The starting design is a 63-residue helical minibinder modelled against an HTH marR-type domain-containing protein from Actinomycetota. Both the structures and the outcomes described here come from computation, with nothing measured in the lab.

Target: MPVSSVNANSLDDLLSRIHRARQLPGWRRRLFAGQQMVDSLATVRALRAVEQHAGESGASVRDVADYMAVEHSTASRTVAGLVSRGLLSKHSHENDQRRCVLALTETGRKELRDITRRRHEMMAETVQEWSDRDVETLIELLGRLSVDLERDPSA

Starting binder: MRPEFTEENRKELIRLAKKFYDENPDRAELGQDYIQAAQYLLDSGAPDKDLWETYDDIKEQLQ

Here is the predicted structure of the unmutated complex.
């Protein structure tokens, strides 16, 4: 049976409100409170991009740009700053020395673990007065929605 | 109580985010966050309260 347009519109509006809440300075200040070297979402996304390529030949600046959905020059600037701050390292590619390969440093791994733990703690605080049953139901329904949203209609 | 977030305030919000990014190369990641947040909030029709909160945060960081 088709979903009502009122319910579909409400669902879309709620997703927008959830995304907006995590863009606001108050939310970011809570996330980064007590963090020493990570103070931006862009840093978290860049570190995550490099982590996701750890099982390959390492990450390129292009990989970071693609993951962050930014221009190569923006990713290059971000990577340079993270290398200077000791969160990433840059090395020559073993098969093409004109290519650079990015890796998380030990400090970078620690900072990414710590901020990930903090994000999970904030979610737990958000739902702390919810029943486990309600949280489990929400997880199931959001999981279904996520799969359905990722489906490529042209495939 | 903050006044309405005017069209001029909307233009200024983007200008301040870009100004921070350009003037603070050692904090480019935070500047990128500001540009993204400003663009998303304006494009998504965020309420004035959220726009003012972001505006104030950027201005404070420019000090």
């Amino acid at each position: 049976m088709p979903v009502s347009s009122v319910n579909a519109n409400s669902l879309d509006d709620l997703l927008s409100r959830i995304h907006r809440a995590r863009q606001l300075p108050g939310w970011r200040r809570r996330l980064f409170a007590g963090q020493q070297m990570v103070d931006s979402l862009a840093t978290v996304r860049a570190l995550r991009a490099v982590e996701q390529h750890a099982g390959e030949s390492g990450a390129s600046v292009r990989d970071v740009a693609d993951y962050m959905a930014v221009e190569h020059s923006t990713a290059s600037r971000t990577v340079a700053g993270l290398v200077s701050r000791g969160l990433l390292s840059k090395h020559s590619h073993e098969n093409d020395q004109r290519r650079c390969v990015l890796a998380l440093t030990e400090t970078g791994r620690k900072e990414l673990r710590d901020i990930t733990r903090r994000r999970h703690e904030m979610m737990a605080e958000t739902v702390q007065e919810w029943s486990d049953r309600d949280v489990e139901t929400l997880i199931e329904l959001l999981g279904r929605l996520s799969v359905d949203l990722e489906r490529d209609p042209s495939a | 109580m903050r006044p309405e977030f005017t069209e001029e305030n909307r233009k200024e919000l983007i200008r301040l985010a870009k100004k921070f990014y350009d003037e603070n190369p050692d904090r480019a990641e935070l500047g990128q966050d500001y540009i993204q947040a400003a663009q998303y909030l304006l494009d998504s029709g965020a309420p004035d309260k959220d726009l003012w909160e972001t505006y104030d945060d950027i201005k404070e960081q420019l000090q």

The binder's second helix makes most of the contacts. At one end, E29 pairs with target R85 and D33 hydrogen-bonds to the backbone of target L41 and A42. At the other, Y40 lies against target H19 and R20. The first helix reaches target R77 through Y21, while the third runs past target L24 and P25.

## Step 1: D50F

With D50F in the third helix, the binder is predicted to bind more weakly. The aspartate forms a salt bridge with target R20 and rests against L24. Phenylalanine cannot supply that charge, a possible cause, though the variant's placement is too uncertain to tell.

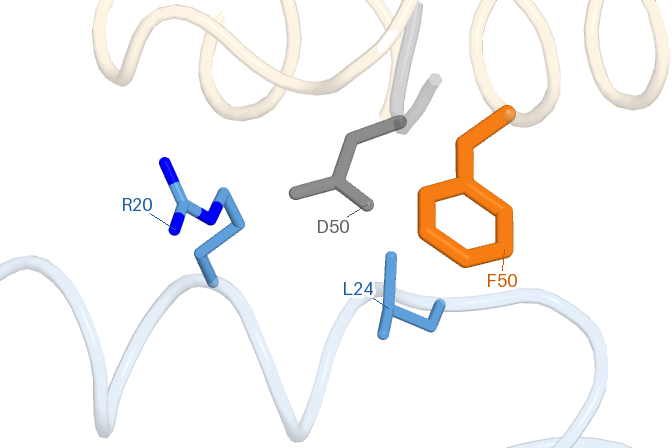
D50F near target R20 and L24, with the old side chain in gray, the new one in orange and target residues in blue. Each close-up shows one of several predicted models, with close polar atoms joined by dashes; the text follows the consensus of the predictions, so the two can differ.

## Step 2: Q36E and D57E

Together, Q36E and D57E leave predicted affinity about the same. Binder position 36 trades a hydrogen bond to target R45 for a salt bridge, and the longer E57 reaches target R29 while staying against P25. Exposed charge pairs compete with water, which may be why they add so little. The starting design remains the current lead.

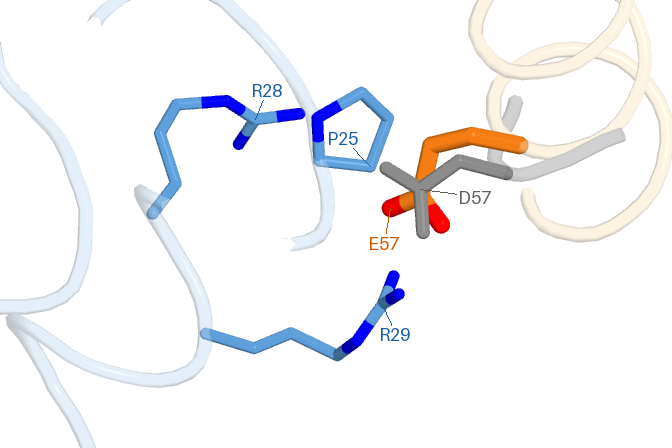
D57E with target P25, R28 and R29.

## Step 3: D50L

The predicted effect of D50L is strongly negative. Leucine might seem a natural neighbor for target L24, but it gives up the pairing with R20, and no reliable binding mode emerges.

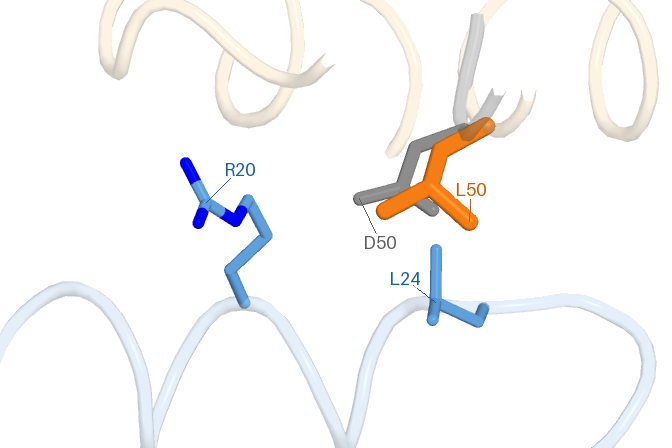
D50L beside target R20 and L24.

## Step 4: D33P and A46M

Combining D33P and A46M makes predicted affinity much lower, and the complex cannot be modelled with confidence. Proline removes the carboxylate that bonds to the backbone of target L41 and A42, and it tends to distort helices. Methionine adds bulk to a binder loop that only grazes target R20. Either swap could be responsible.

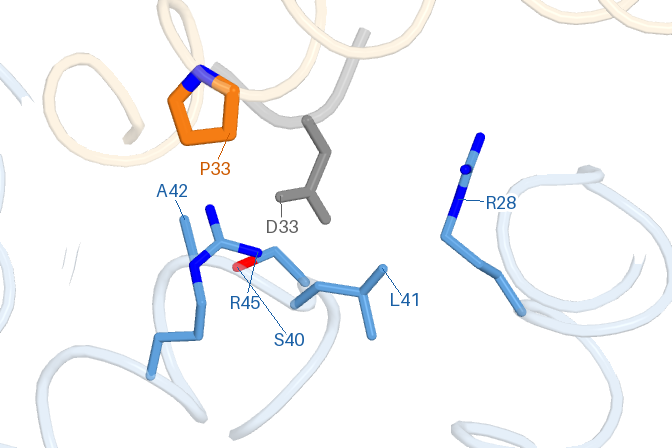
D33P overlaid on the earlier design's pose, with target R28, S40, L41, A42 and R45.

## Step 5: E29Y

The E29Y variant is predicted to bind more weakly. A large ring replaces the glutamate paired with target R85. Lost charge or added bulk could matter, but there is no dependable pose to distinguish them.

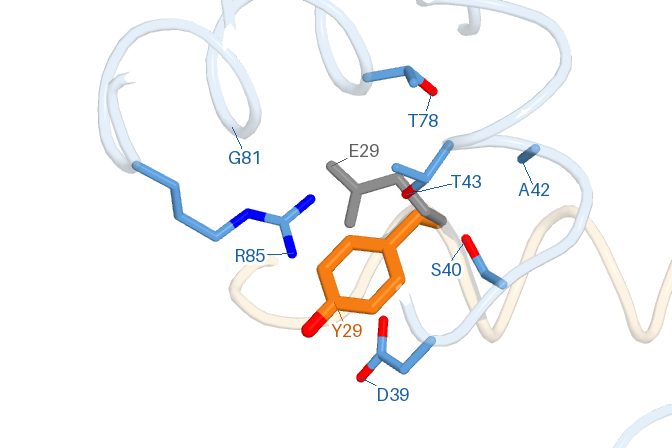
E29Y among target residues including S40, T43 and R85.

## Step 6: Q36D and T54F

For Q36D with T54F, the predicted effect is large and negative. Aspartate is shorter than the glutamine that reaches target R45, while phenylalanine may crowd target L24 and P25, which the threonine only brushes. With paired swaps and an uncertain pose, the cause stays open.

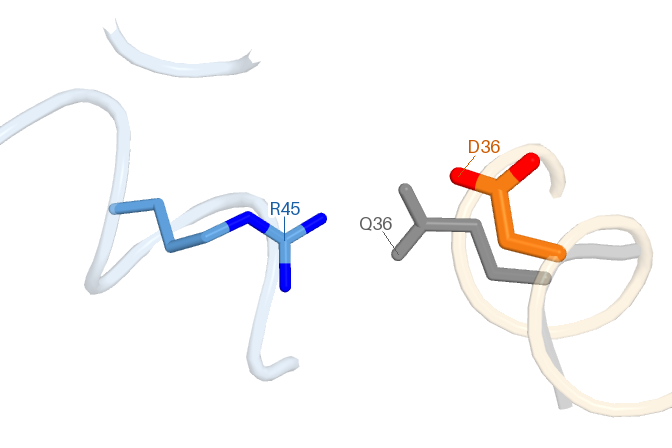
Q36D superimposed on the earlier design's pose, near target R45.

## Step 7: L30M

L30M makes no real difference to predicted affinity. Both side chains sit at the fringe of the interface, skimming target D39 and S40. A few contacts appear elsewhere, including a hydrogen bond from binder S44 to target R20, but the swap is not kept.

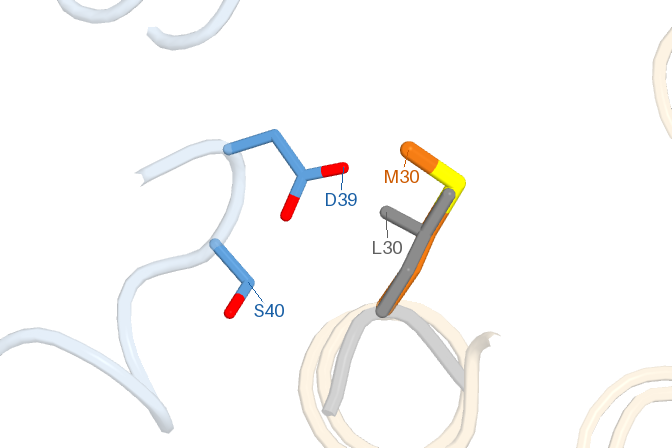
L30M next to target D39 and S40.

## Step 8: E53Q

Predicted affinity is lower with E53Q. The glutamate, in the third helix, leans on target P25, and glutamine has nearly the same shape. Losing negative charge near an arginine-rich surface may hurt, but the original contact does not explain the result and the new pose is unreliable.

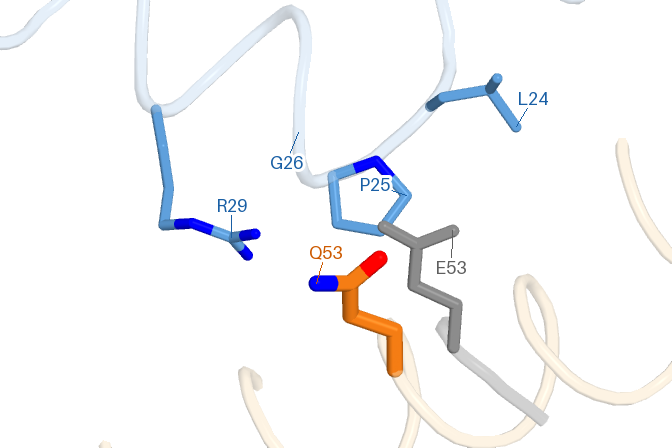
E53Q with target L24, P25, G26 and R29.

## Step 9: E29L

The predicted effect of E29L is roughly neutral. Leucine loses the salt bridge to target R85 but nestles among A42, T43, T78 and L82, while binder Y21 and A28 lose some contact with target R77. The new packing seems to offset the losses, so charge is not essential at this position. The current lead is unchanged.

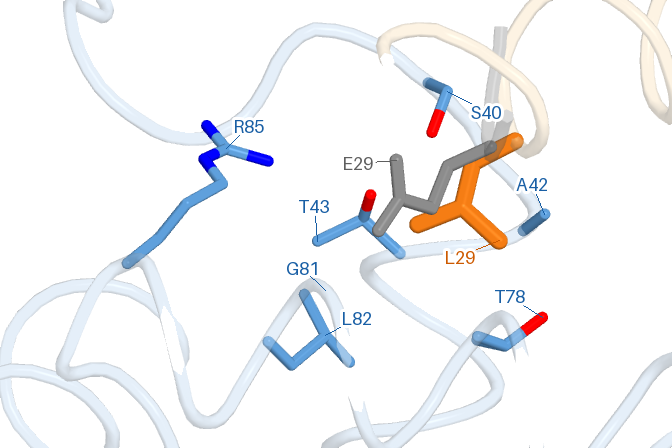
E29L amid target residues including A42, T43, T78, L82 and R85.

## Step 10: D50Y

With D50Y, the design is predicted to bind far more weakly and has no trustworthy pose. Tyrosine's hydroxyl is no substitute for a charge facing target R20. Like phenylalanine and leucine, it is also bigger than aspartate, so crowding is another possible explanation.

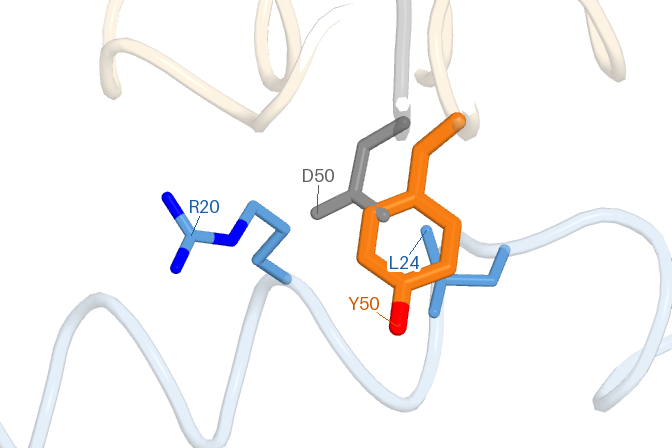
D50Y alongside target R20 and L24.

## Step 11: E29D

E29D is predicted to bind more tightly. The shorter acid keeps the salt bridge to target R85, settles against S40 and adds hydrogen bonds to S40 and T43. These gains apparently outweigh the like charges now close together: binder D29 with target D39, and binder R27 with target R85. This variant becomes the current lead.

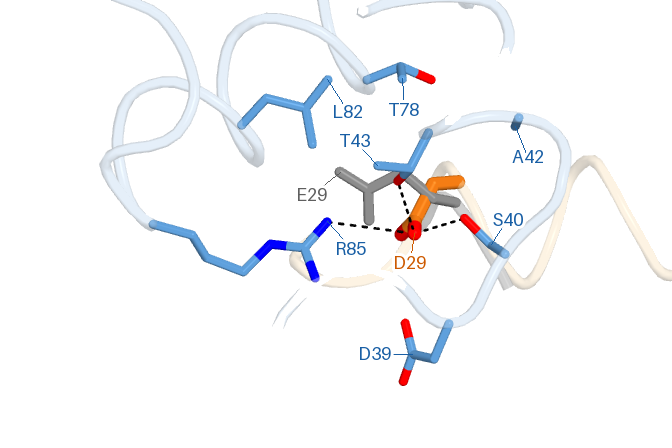
E29D with nearby target residues including D39, S40, T43 and R85.

## Step 12: R27M and P47I

Adding R27M and P47I to the current lead makes predicted affinity much lower. Methionine removes the binder's like-charge encounter with target R85, but also its salt bridge to target D39. Isoleucine replaces a loop proline that touches target R20 and may help set the turn. No convincing pose results, and the two effects cannot be separated.

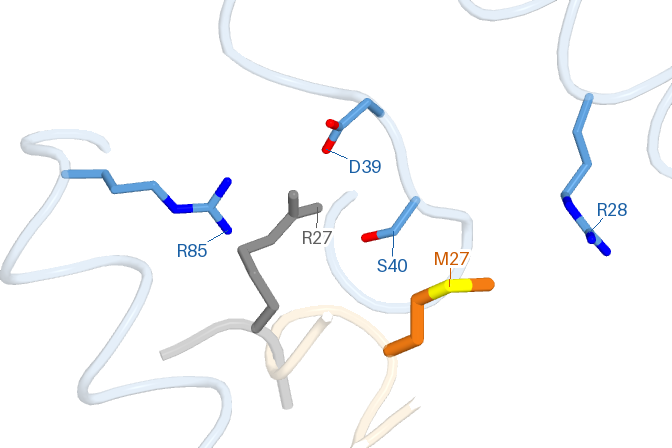
R27M placed on the earlier design's pose, with target R28, D39, S40 and R85.

## Step 13: Q36Y

The predicted effect of Q36Y is positive. In the middle of the second helix, tyrosine gives up the hydrogen bond to target R45, lies against H19 and Q23, and hydrogen-bonds to H19. The ring probably helps by covering surface that glutamine leaves unused. Binder Q32 also bonds to target T78, and the swap joins E29D in the current lead.

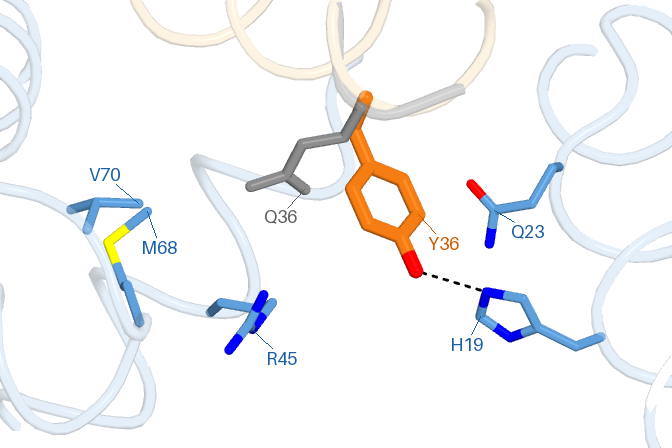
Q36Y with target H19, Q23, R45, M68 and V70.

## Step 14: A37Q

Predicted affinity holds about steady with A37Q. Where alanine hardly reaches the target, glutamine bonds to the backbone of target Q23 and contacts R28. However, binder Y36 loses its packing against target H19, and binder L41 slips off target R20 and L24. Gains and losses appear to cancel, and alanine stays.

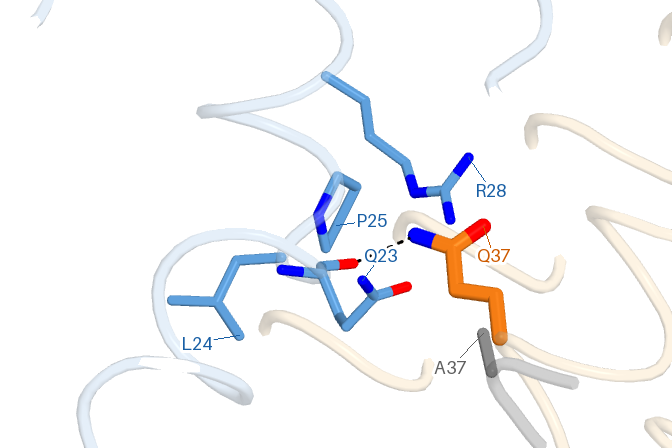
A37Q near target Q23, L24, P25 and R28.

## Step 15: A28I and Q32I

With A28I and Q32I, the binder is predicted to bind more tightly. The swaps sit one turn apart in the second helix. I28 extends alanine's contact with target R77 to T78, while I32 stays against target A42 and T74 without glutamine's hydrogen bond to T78. Elsewhere, binder E53 bonds to the backbone of target G26, and Y21 loses contact with target R77.

Branched nonpolar side chains plausibly suit the methyl groups of this alanine and threonine patch, though neither swap can be credited alone. Both enter the current lead.

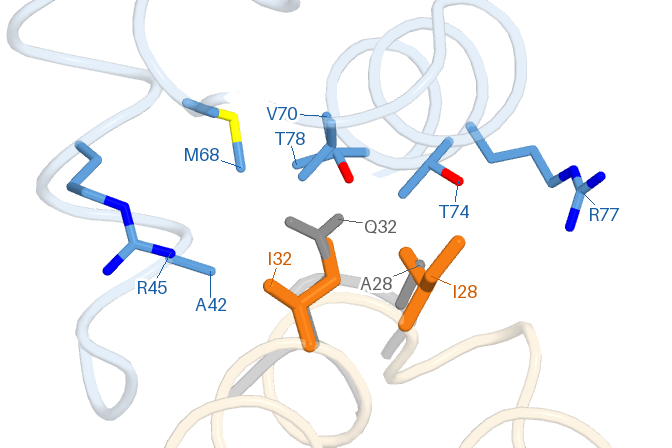
Q32I and A28I with target residues including A42, T74, R77 and T78.

## Step 16: S44T

S44T leaves predicted binding essentially unchanged. Threonine preserves the binder serine's hydrogen bonds to target R20 and adds contact with target S16. The extra methyl group brings no clear benefit, so serine stays.

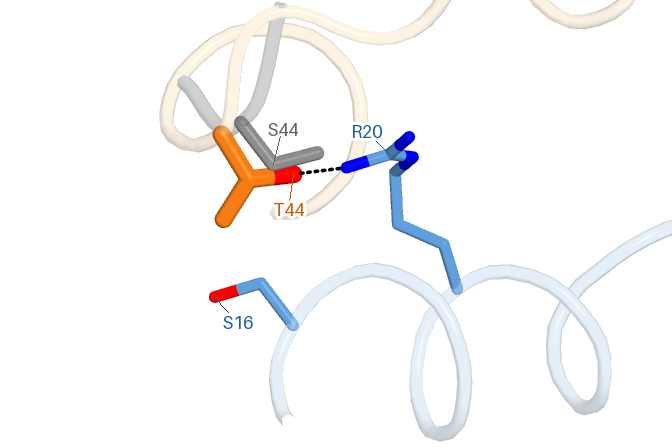
S44T beside target S16 and R20.

## What this target wants

The best design overall carries A28I, E29D, Q32I and Q36Y. Its predicted affinity is much higher than the starting design's, and its interface is modelled with confidence.

Final binder: MRPEFTEENRKELIRLAKKFYDENPDRIDLGIDYIYAAQYLLDSGAPDKDLWETYDDIKEQLQ

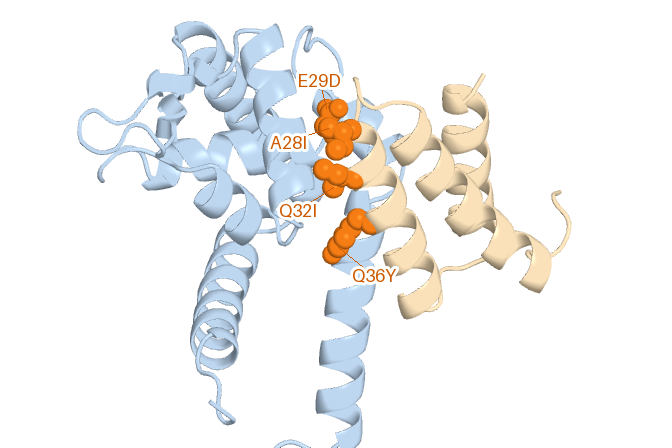
The whole final complex, with the target in pale blue, the binder in pale orange and side chains that differ from the start as orange spheres.

The predictions favor a second helix that alternates polar and nonpolar contacts. Binder position 29 does best with a short acid that reaches target S40, T43 and R85. Isoleucines at 28 and 32, taken together, suit the patch formed by target A42, T74, R77 and T78, and tyrosine at 36 suits target H19 and Q23. Binder D33 holds the target backbone throughout the leading designs, while Y40, L41 and S44 gather around target R20.

In the third helix, the predictions favor keeping the acids at 50 and 53, although the final model no longer shows the salt bridge between binder D50 and target R20. They disfavor bulky uncharged residues at 50, glutamine at 53 and tyrosine at 29. The pairs D33P with A46M, Q36D with T54F, and R27M with P47I are also best avoided, though the blame within each is unresolved. Extra contacts at binder positions 30, 37 and 44, or along with the added charge pairs at 36 and 57, bring little predicted gain.